Nanobody substitutions against a bacterial DUF433 domain-containing protein

A tyrosine on a helix marked the middle of the site on this bacterial DUF433 domain-containing protein. It lay between a nonpolar patch of strand residues and a helical stretch rich in glutamine and glutamate.

Target sequence: MSFLIATEPIPLEIDADGVVRVGGTRVTLDTIVAAFDEGATAEEIVQQYPSLLLADVYAVIGYYLRRRPEVEAYLRQRQQQASEVRSQNESRFDPRGVRNRLLARRTK

Starting nanobody: EVQLVESGGGLVQPGRSLTLSCAASGFTLSTQLPGWYRQAPGKQRELVAAILLDLTYYADSVKGRFTISRDNAKNSIYLQMNSLRPEDTALYYCAAKNLAYYDGGVYWGQGTQVTVSS

In silico complex, binder last:
């Protein structure tokens, strides 16, 4: 048996709505990745979000770096959905039909 | 064209197993929240299992008995259903949900029937 080769669970949990959170806290994967990409260290992130364990933040950063295309795709869809909610609220007073332009991309 | 095609449903005895398969075309499952939903007659559709970033979600009623898996090369997900019970009888749908919890669109399959009965 190799020394301490134990598989440790990545400290990420997904809920029924598809939101990925860290270490049993309410802090999202989005938050960690955004801070890291802006240059924050794991230590700085924990200072801002004291409910997080430092080891969990490092594990999440490592996970992100190993799975960058998939995590970025996840984050893009999260950002797109938030923008669509904001646009839907605005369209109640401005009927520009953002959804209609998306539907208008149909094959004819 | 976006499609989700389920297969693997059928009639089985209680305690037996089935594997459901779902193949996606027209989009990449790894960038969505793919999952399995079920609807029994007279009941609301419920999320059974979902998979994202190698993380899995299971409804309490199926934990320990059902396993969702993904094959990215085949753009497919699977649901291994063990220790089936009569209450698992339902129409099972493959779905891929936009990752945000708002209106992001959901692609649905046509459903495959699972019937668990003596």
């Amino acid at each position: 048996m190799s020394f301490l080769i134990a598989t440790e669970p990545i400290p990420l949990e997904i809920d029924a709505d598809g939101v990925v959170r860290v270490g049993g806290t309410r802090v999202t994967l989005d938050t960690i990745v955004a801070a890291f990409d802006e240059g924050a260290t794991a230590e700085e992130i924990v200072q801002q979000y004291p409910s997080l364990l430092l080891a969990d933040v490092y594990a999440v950063i490592g996970y992100y770096l190993r799975r960058r295309p998939e995590v970025e795709a996840y984050l893009r869809q999260r950002q797109q959905q938030a923008s669509e909610v904001r646009s839907q609220n605005e369209s109640r007073f401005d009927p520009r039909g953002v959804r209609n332009r998306l539907l208008a991309r149909r094959t004819k | 064209e976006v499609q989700l095609v389920e297969s693997g449903g059928g009639l089985v005895q209680p305690g037996r197993s089935l594997t459901l398969s779902c193949a996606a075309s027209g989009f990449t499952l790894s960038t969505q929240l793919p999952g399995w939903y079920r609807q029994a007659p007279g009941k609301q559709r419920e999320l059974v299992a979902a998979i994202l970033l190698d993380l899995t979600y299971y409804a309490d009623s199926v934990k320990g008995r059902f396993t969702i898996s993904r094959d990215n090369a085949k753009n497919s997900i699977y649901l291994q259903m063990n220790s089936l019970r009569p209450e698992d009888t339902a129409l099972y749908y493959c779905a891929a949900k936009n990752l945000a919890y708002y209106d992001g669109g959901v692609y649905w399959g046509q459903g495959t029937q699972v019937t668990v009965s003596s």

Structures and binding outcomes alike were computed by a predictive model, and none was measured. Residues are numbered sequentially along each chain, without an antibody scheme. Each candidate was built on and compared with the reference, the best design up to that point.

The first candidate carried L33V+L52K. In the binder, L33 of CDR1 had grazed target I14 and A16 to G18, while L52 of CDR2 had rested against target I14 and Y74, the central tyrosine. It was expected to be a far weaker binder, and no reliable pose emerged. A charge against nonpolar surface was a plausible cause, though L33V may have contributed.

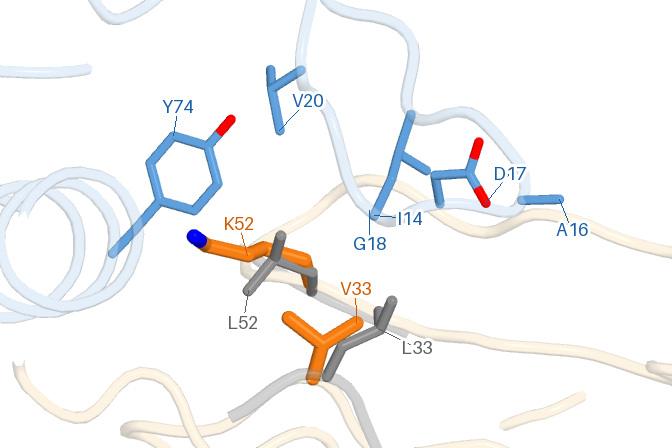
L33V+L52K on the reference pose near target I14 and Y74, with old side chains gray, new ones orange and target residues blue. Only one of the repeated predictions is pictured each time, with dashes for its possible hydrogen bonds; the description keeps to bonds found in a majority of the models.

L55R+N98H replaced a CDR2 leucine nestled among target L12, I14 and V20, and a CDR3 asparagine that brushed target Q77. The prediction was for a much weaker binder, which could not be placed with confidence. Arginine probably suited that hydrophobic patch poorly.

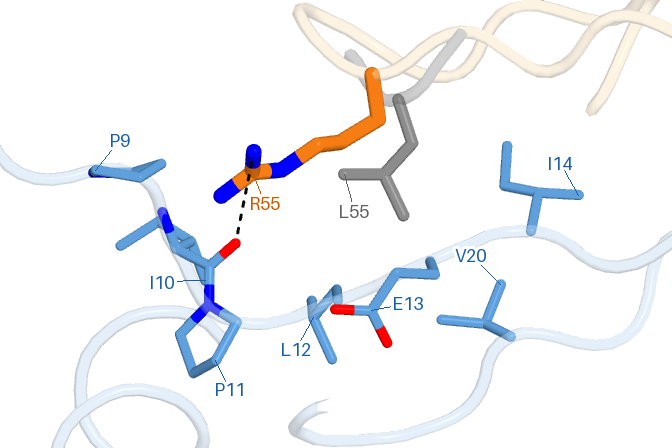
L55R beside target L12, I14 and V20.

L53I+L55D changed the same leucine along with binder L53, which had lain against target Y63, E70, V71 and Y74 and made a backbone hydrogen bond to Y63. This too was expected to bind far more weakly, with no dependable pose. Burying aspartate in the patch would likely have cost it its water without supplying a partner.

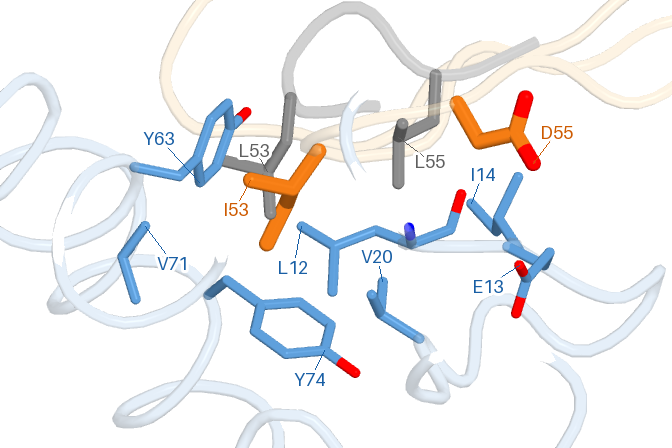
L53I+L55D on the reference pose, with target I14, V20, Y63 and Y74.

In CDR3, L99T+Y102V altered residues that had touched target Q77 and V85, respectively. Expected binding was about the same, and the starting design remained the reference. In a shifted pose, T99 still met Q77, while V102 only skimmed target Q80. The aromatic contact with V85 therefore seemed dispensable.

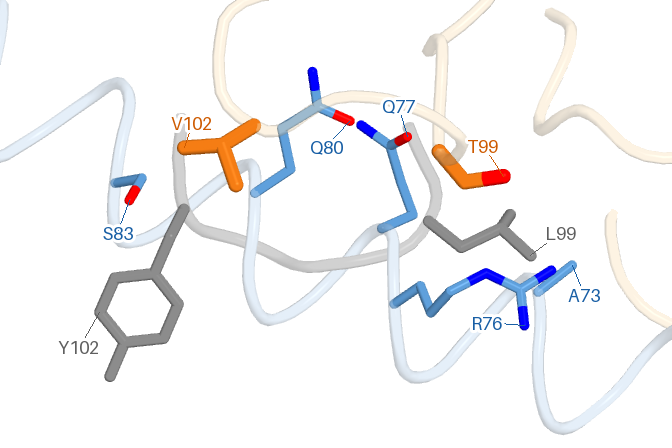
L99T+Y102V near target Q77 and Q80, with the old binder laid onto the new pose.

P34A+L53I+Y102T combined a CDR1 position lacking steady contact with the leucine beside target Y63 and the tyrosine on target V85. This candidate was expected to be a stronger binder and became the reference. The pose moved, leaving I53 against target E70 and V71, and neither A34 nor T102 in steady contact. No single substitution could be credited, but the tolerance of I53 pointed to L55D as the earlier problem.

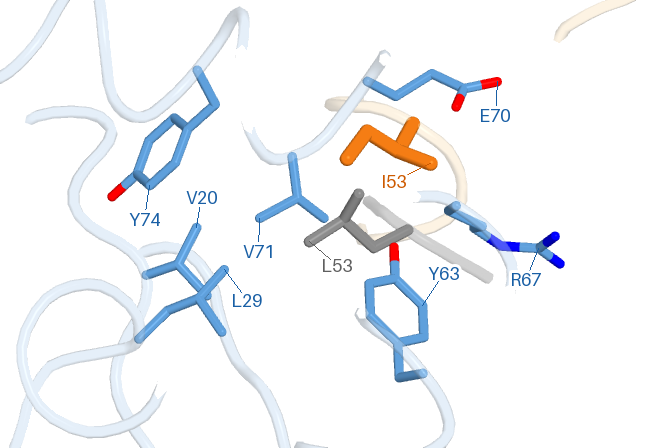
L53I among target Y63, E70, V71 and Y74.

I53K+T56V exchanged that new isoleucine and a CDR2 threonine at the fringe of target I14. A far weaker binder was expected, and its placement was uncertain. Although target E70 offered an opposite charge, lysine may have fitted badly beside nonpolar V71 and positive R67.

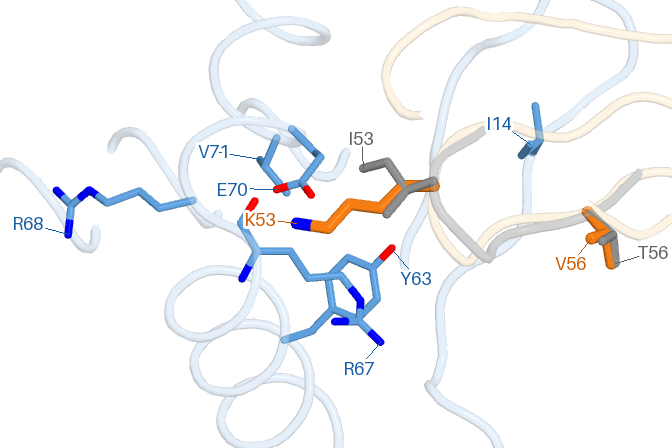
I53K+T56V on the reference pose, near target I14, R67, E70 and V71.

Next came I51L+L52M in CDR2, where I51 had no steady contact and L52 leaned on target Y74. The candidate was expected to be a weaker binder. M52 reached both target I14 and Y74 in a shifted pose, so the contacts did not explain the decline.

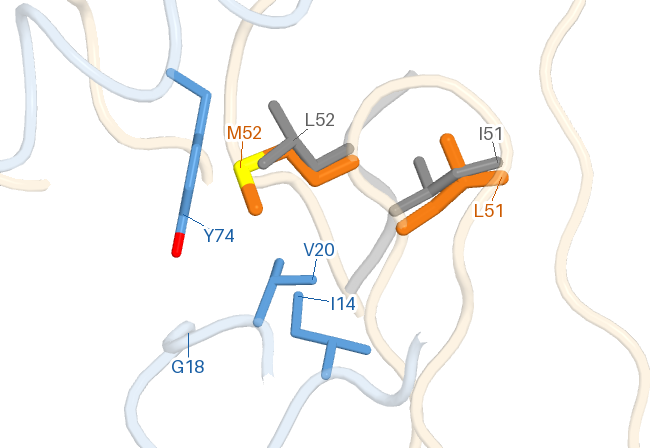
I51L+L52M with target I14, G18, V20 and Y74.

L99N+G104E+Y107P changed three CDR3 residues, of which only L99, on target Q77, had steadily touched the target. It was expected to bind about as well as the reference and was not kept. The pose shifted, N99 grazed target Q77 and Q81, and E104 approached the like-charged target E84. Leucine at 99 appeared to matter little at this stage.

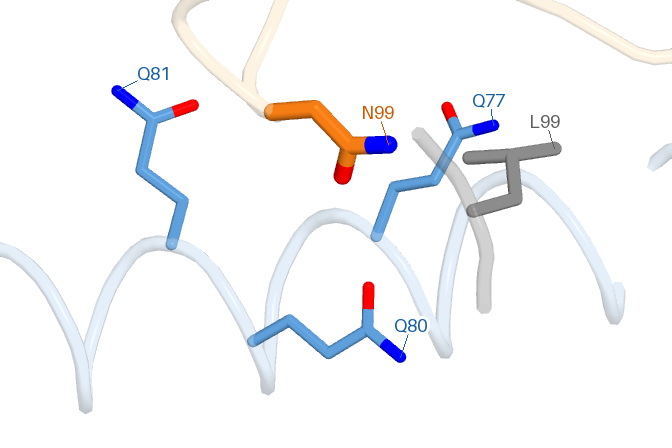
L99N near target Q77, Q80 and Q81, with the old binder laid onto the new pose.

L52V+I53T+D103T involved the binder's contacts with target Y74 and with E70 and V71, plus a CDR3 aspartate without a steady partner. The result was expected to be a much weaker binder, and no convincing pose was found. Shortening two adjacent nonpolar side chains, and making one polar, probably left CDR2 fitting too loosely.

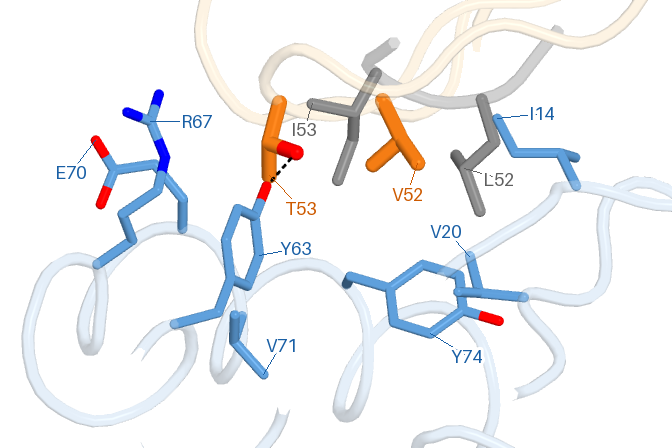
L52V+I53T facing target I14, E70, V71 and Y74.

D54G+Y57R removed a CDR2 aspartate that had hydrogen-bonded to target Y63 and formed a salt bridge with R67, and a tyrosine that had covered target A16. A stronger binder was expected, and both substitutions were carried forward. R57 hydrogen-bonded to the backbone of target I14 and D15, while G54 hardly reached Y63. As the pose shifted, binder L52 gained target V20, binder L99 gained Y74, and binder I53 traded its V71 contact for a backbone hydrogen bond to Y63. Arginine's reach to backbone carbonyls and glycine's flexibility may together have outweighed the lost salt bridge.

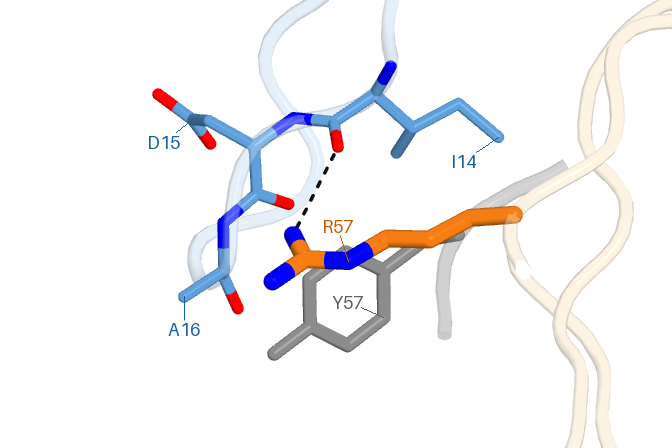
Y57R alongside target I14, D15 and A16.

L33W+A100T enlarged a CDR1 residue lightly touching target I14 and G18, and a CDR3 alanine set against target Q80. This candidate was expected to be a far weaker binder. W33 stayed marginal, and T100 only brushed the helix from target Q77 to E84. Binder T31 and L99 lost their backbone hydrogen bonds to Q77, although T31 made another hydrogen bond to it. The added bulk may have unseated the loops.

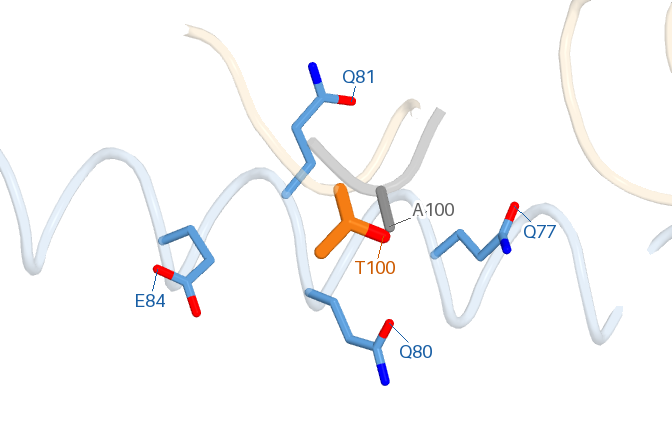
A100T near target Q77, Q80, Q81 and E84.

T31S+L55M altered the CDR1 threonine bonded to target Q77 and the leucine now surrounded by target L12, I14, V20 and Y63. Conservative as these were, predicted binding was much weaker, with no trustworthy pose. The patch may have needed leucine's branched shape as well as its hydrophobicity, but T31S was not tested separately.

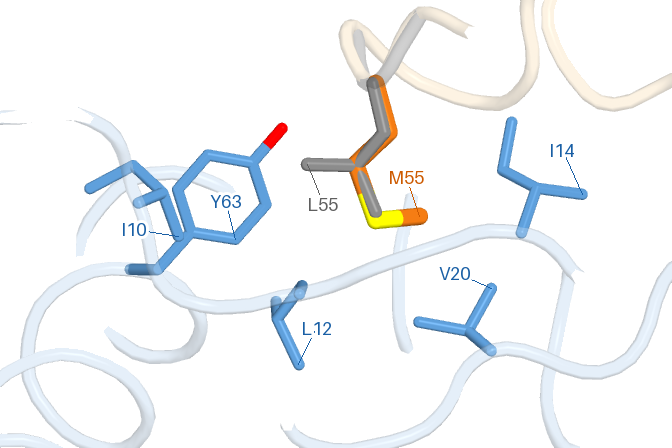
L55M on the reference pose, among target L12, I14, V20 and Y63.

I53L+G54D restored two starting residues. Binder I53 had contacted target E70 and Y74 and bonded through its backbone to Y63, which G54 scarcely touched. The reversion was expected to be a weaker binder. L53 kept the E70 and Y74 contacts, and D54 regained Y63 and the R67 salt bridge. However, binder L55 lost Y63, binder R57 lost its bond to D15, and framework R70 came near the like-charged target R67. The salt bridge apparently did not repay those changes.

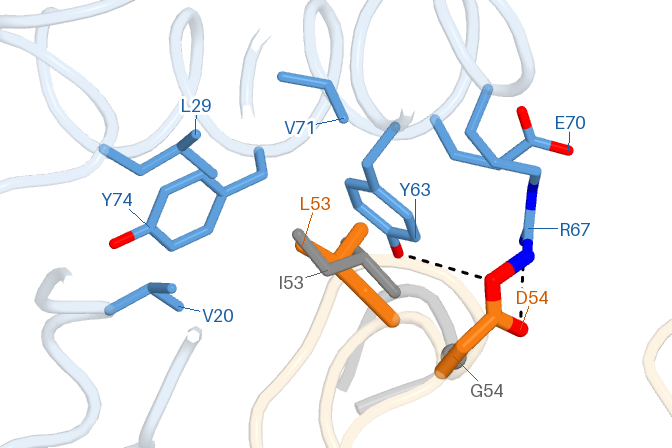
I53L+G54D with target Y63, R67, E70 and Y74.

I53V+L99S+Y101I changed the same isoleucine, the leucine on target Y74 and Q77, and a CDR3 tyrosine skimming target Q80, Q81 and E84. The expectation was a far weaker binder. V53 preserved its predecessor's contacts in a shifted pose, but S99 only grazed Q77, I101 had no steady contact, and binder A100 lost Q80. This suggested that CDR3 had loosened, though earlier tolerance of polar residues at 99 argued against blaming serine alone.

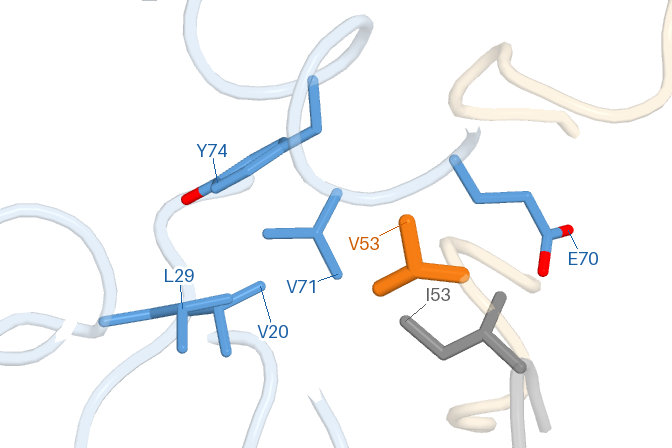
I53V near target E70, V71 and Y74.

S30D+Y101G replaced a CDR1 serine at the edge of target E70 and the same lightly engaged tyrosine. It was expected to bind more weakly. D30 sat near the negative E70, and G101 made no steady contact. Binder T31 and L99 lost their backbone bonds to target Q77, and L99 left Y74. Charge repulsion or a floppier CDR3 could have been responsible.

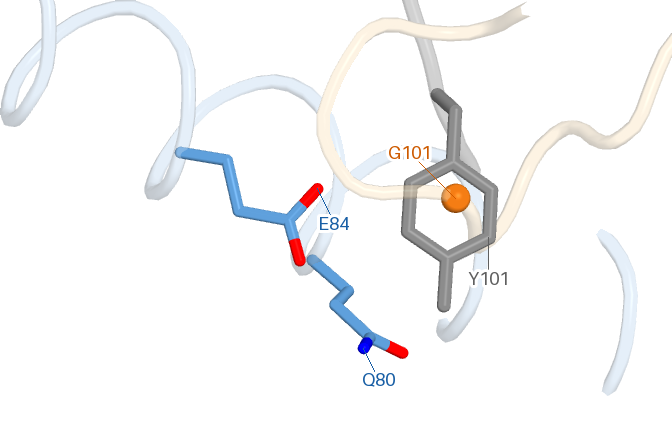
Y101G beside target Q80 and E84.

I51Q+N98S concerned two binder residues in slight contact with target I14 and Q77, respectively. A weaker binder was expected. Q51 still brushed I14 and S98 had no steady partner, while both backbone bonds to Q77 and the contact of binder A100 with Q80 disappeared. The original residues may have supported loop shape.

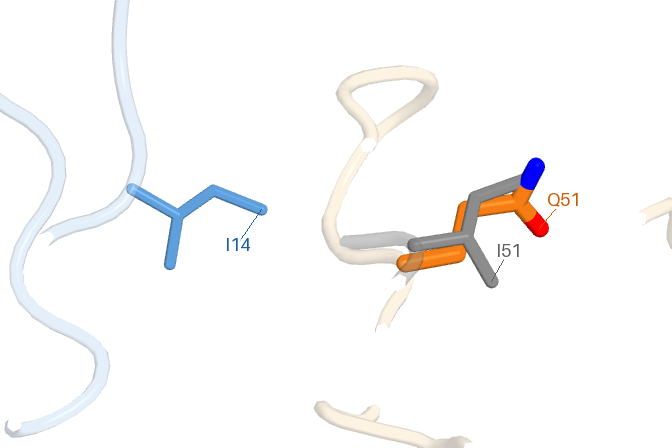
I51Q next to target I14.

Q32Y+D103E changed positions in CDR1 and CDR3 that had no steady contact with the target. The candidate was expected to be a stronger binder and became the reference. Neither new side chain engaged the target, and binder L52 lost target V20, so the contacts left the gain unexplained.

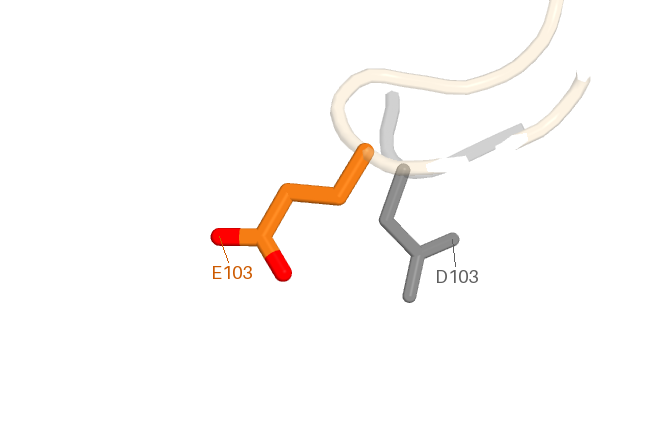
D103E, with no target residue close enough to be drawn.

That design was the best overall, carrying Q32Y+P34A+L53I+D54G+Y57R+Y102T+D103E. It was expected to be a far stronger binder than the start, with moderate confidence in its predicted interface.

Final nanobody: EVQLVESGGGLVQPGRSLTLSCAASGFTLSTYLAGWYRQAPGKQRELVAAILIGLTRYADSVKGRFTISRDNAKNSIYLQMNSLRPEDTALYYCAAKNLAYTEGGVYWGQGTQVTVSS

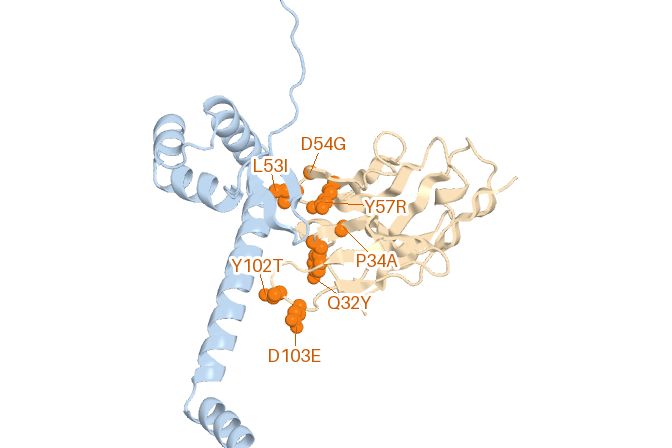
The final complex, with the target pale blue, the binder pale orange and side chains that differ from the start as orange spheres.

The predictions favored a nonpolar CDR2 core: L52 against target I14 and Y74, I53 against target E70 and Y74 with a backbone bond to Y63, and L55 among target L12, I14, V20 and Y63. Beside it, they preferred glycine at 54 paired with an arginine at 57 that reached the backbone of target I14. Along the helix, they favored backbone bonds from binder T31 and L99 to target Q77, a small A100 against target Q80, and an aromatic Y101 on target E84, with both of the latter bonding through their backbones to Q81. Framework R70 added a salt bridge with target E70.

Candidates fared worse in the predictions when they put charge at binder positions 52, 53 or 55, methionine at 52 or 55, or shorter side chains at 52 or 53. The same held for replacing I51 or Y101, enlarging 33 and 100 together, or placing an acid at 30 near target E70. Position 102 was more forgiving. Because every candidate combined substitutions, each preference at a single position remained an inference.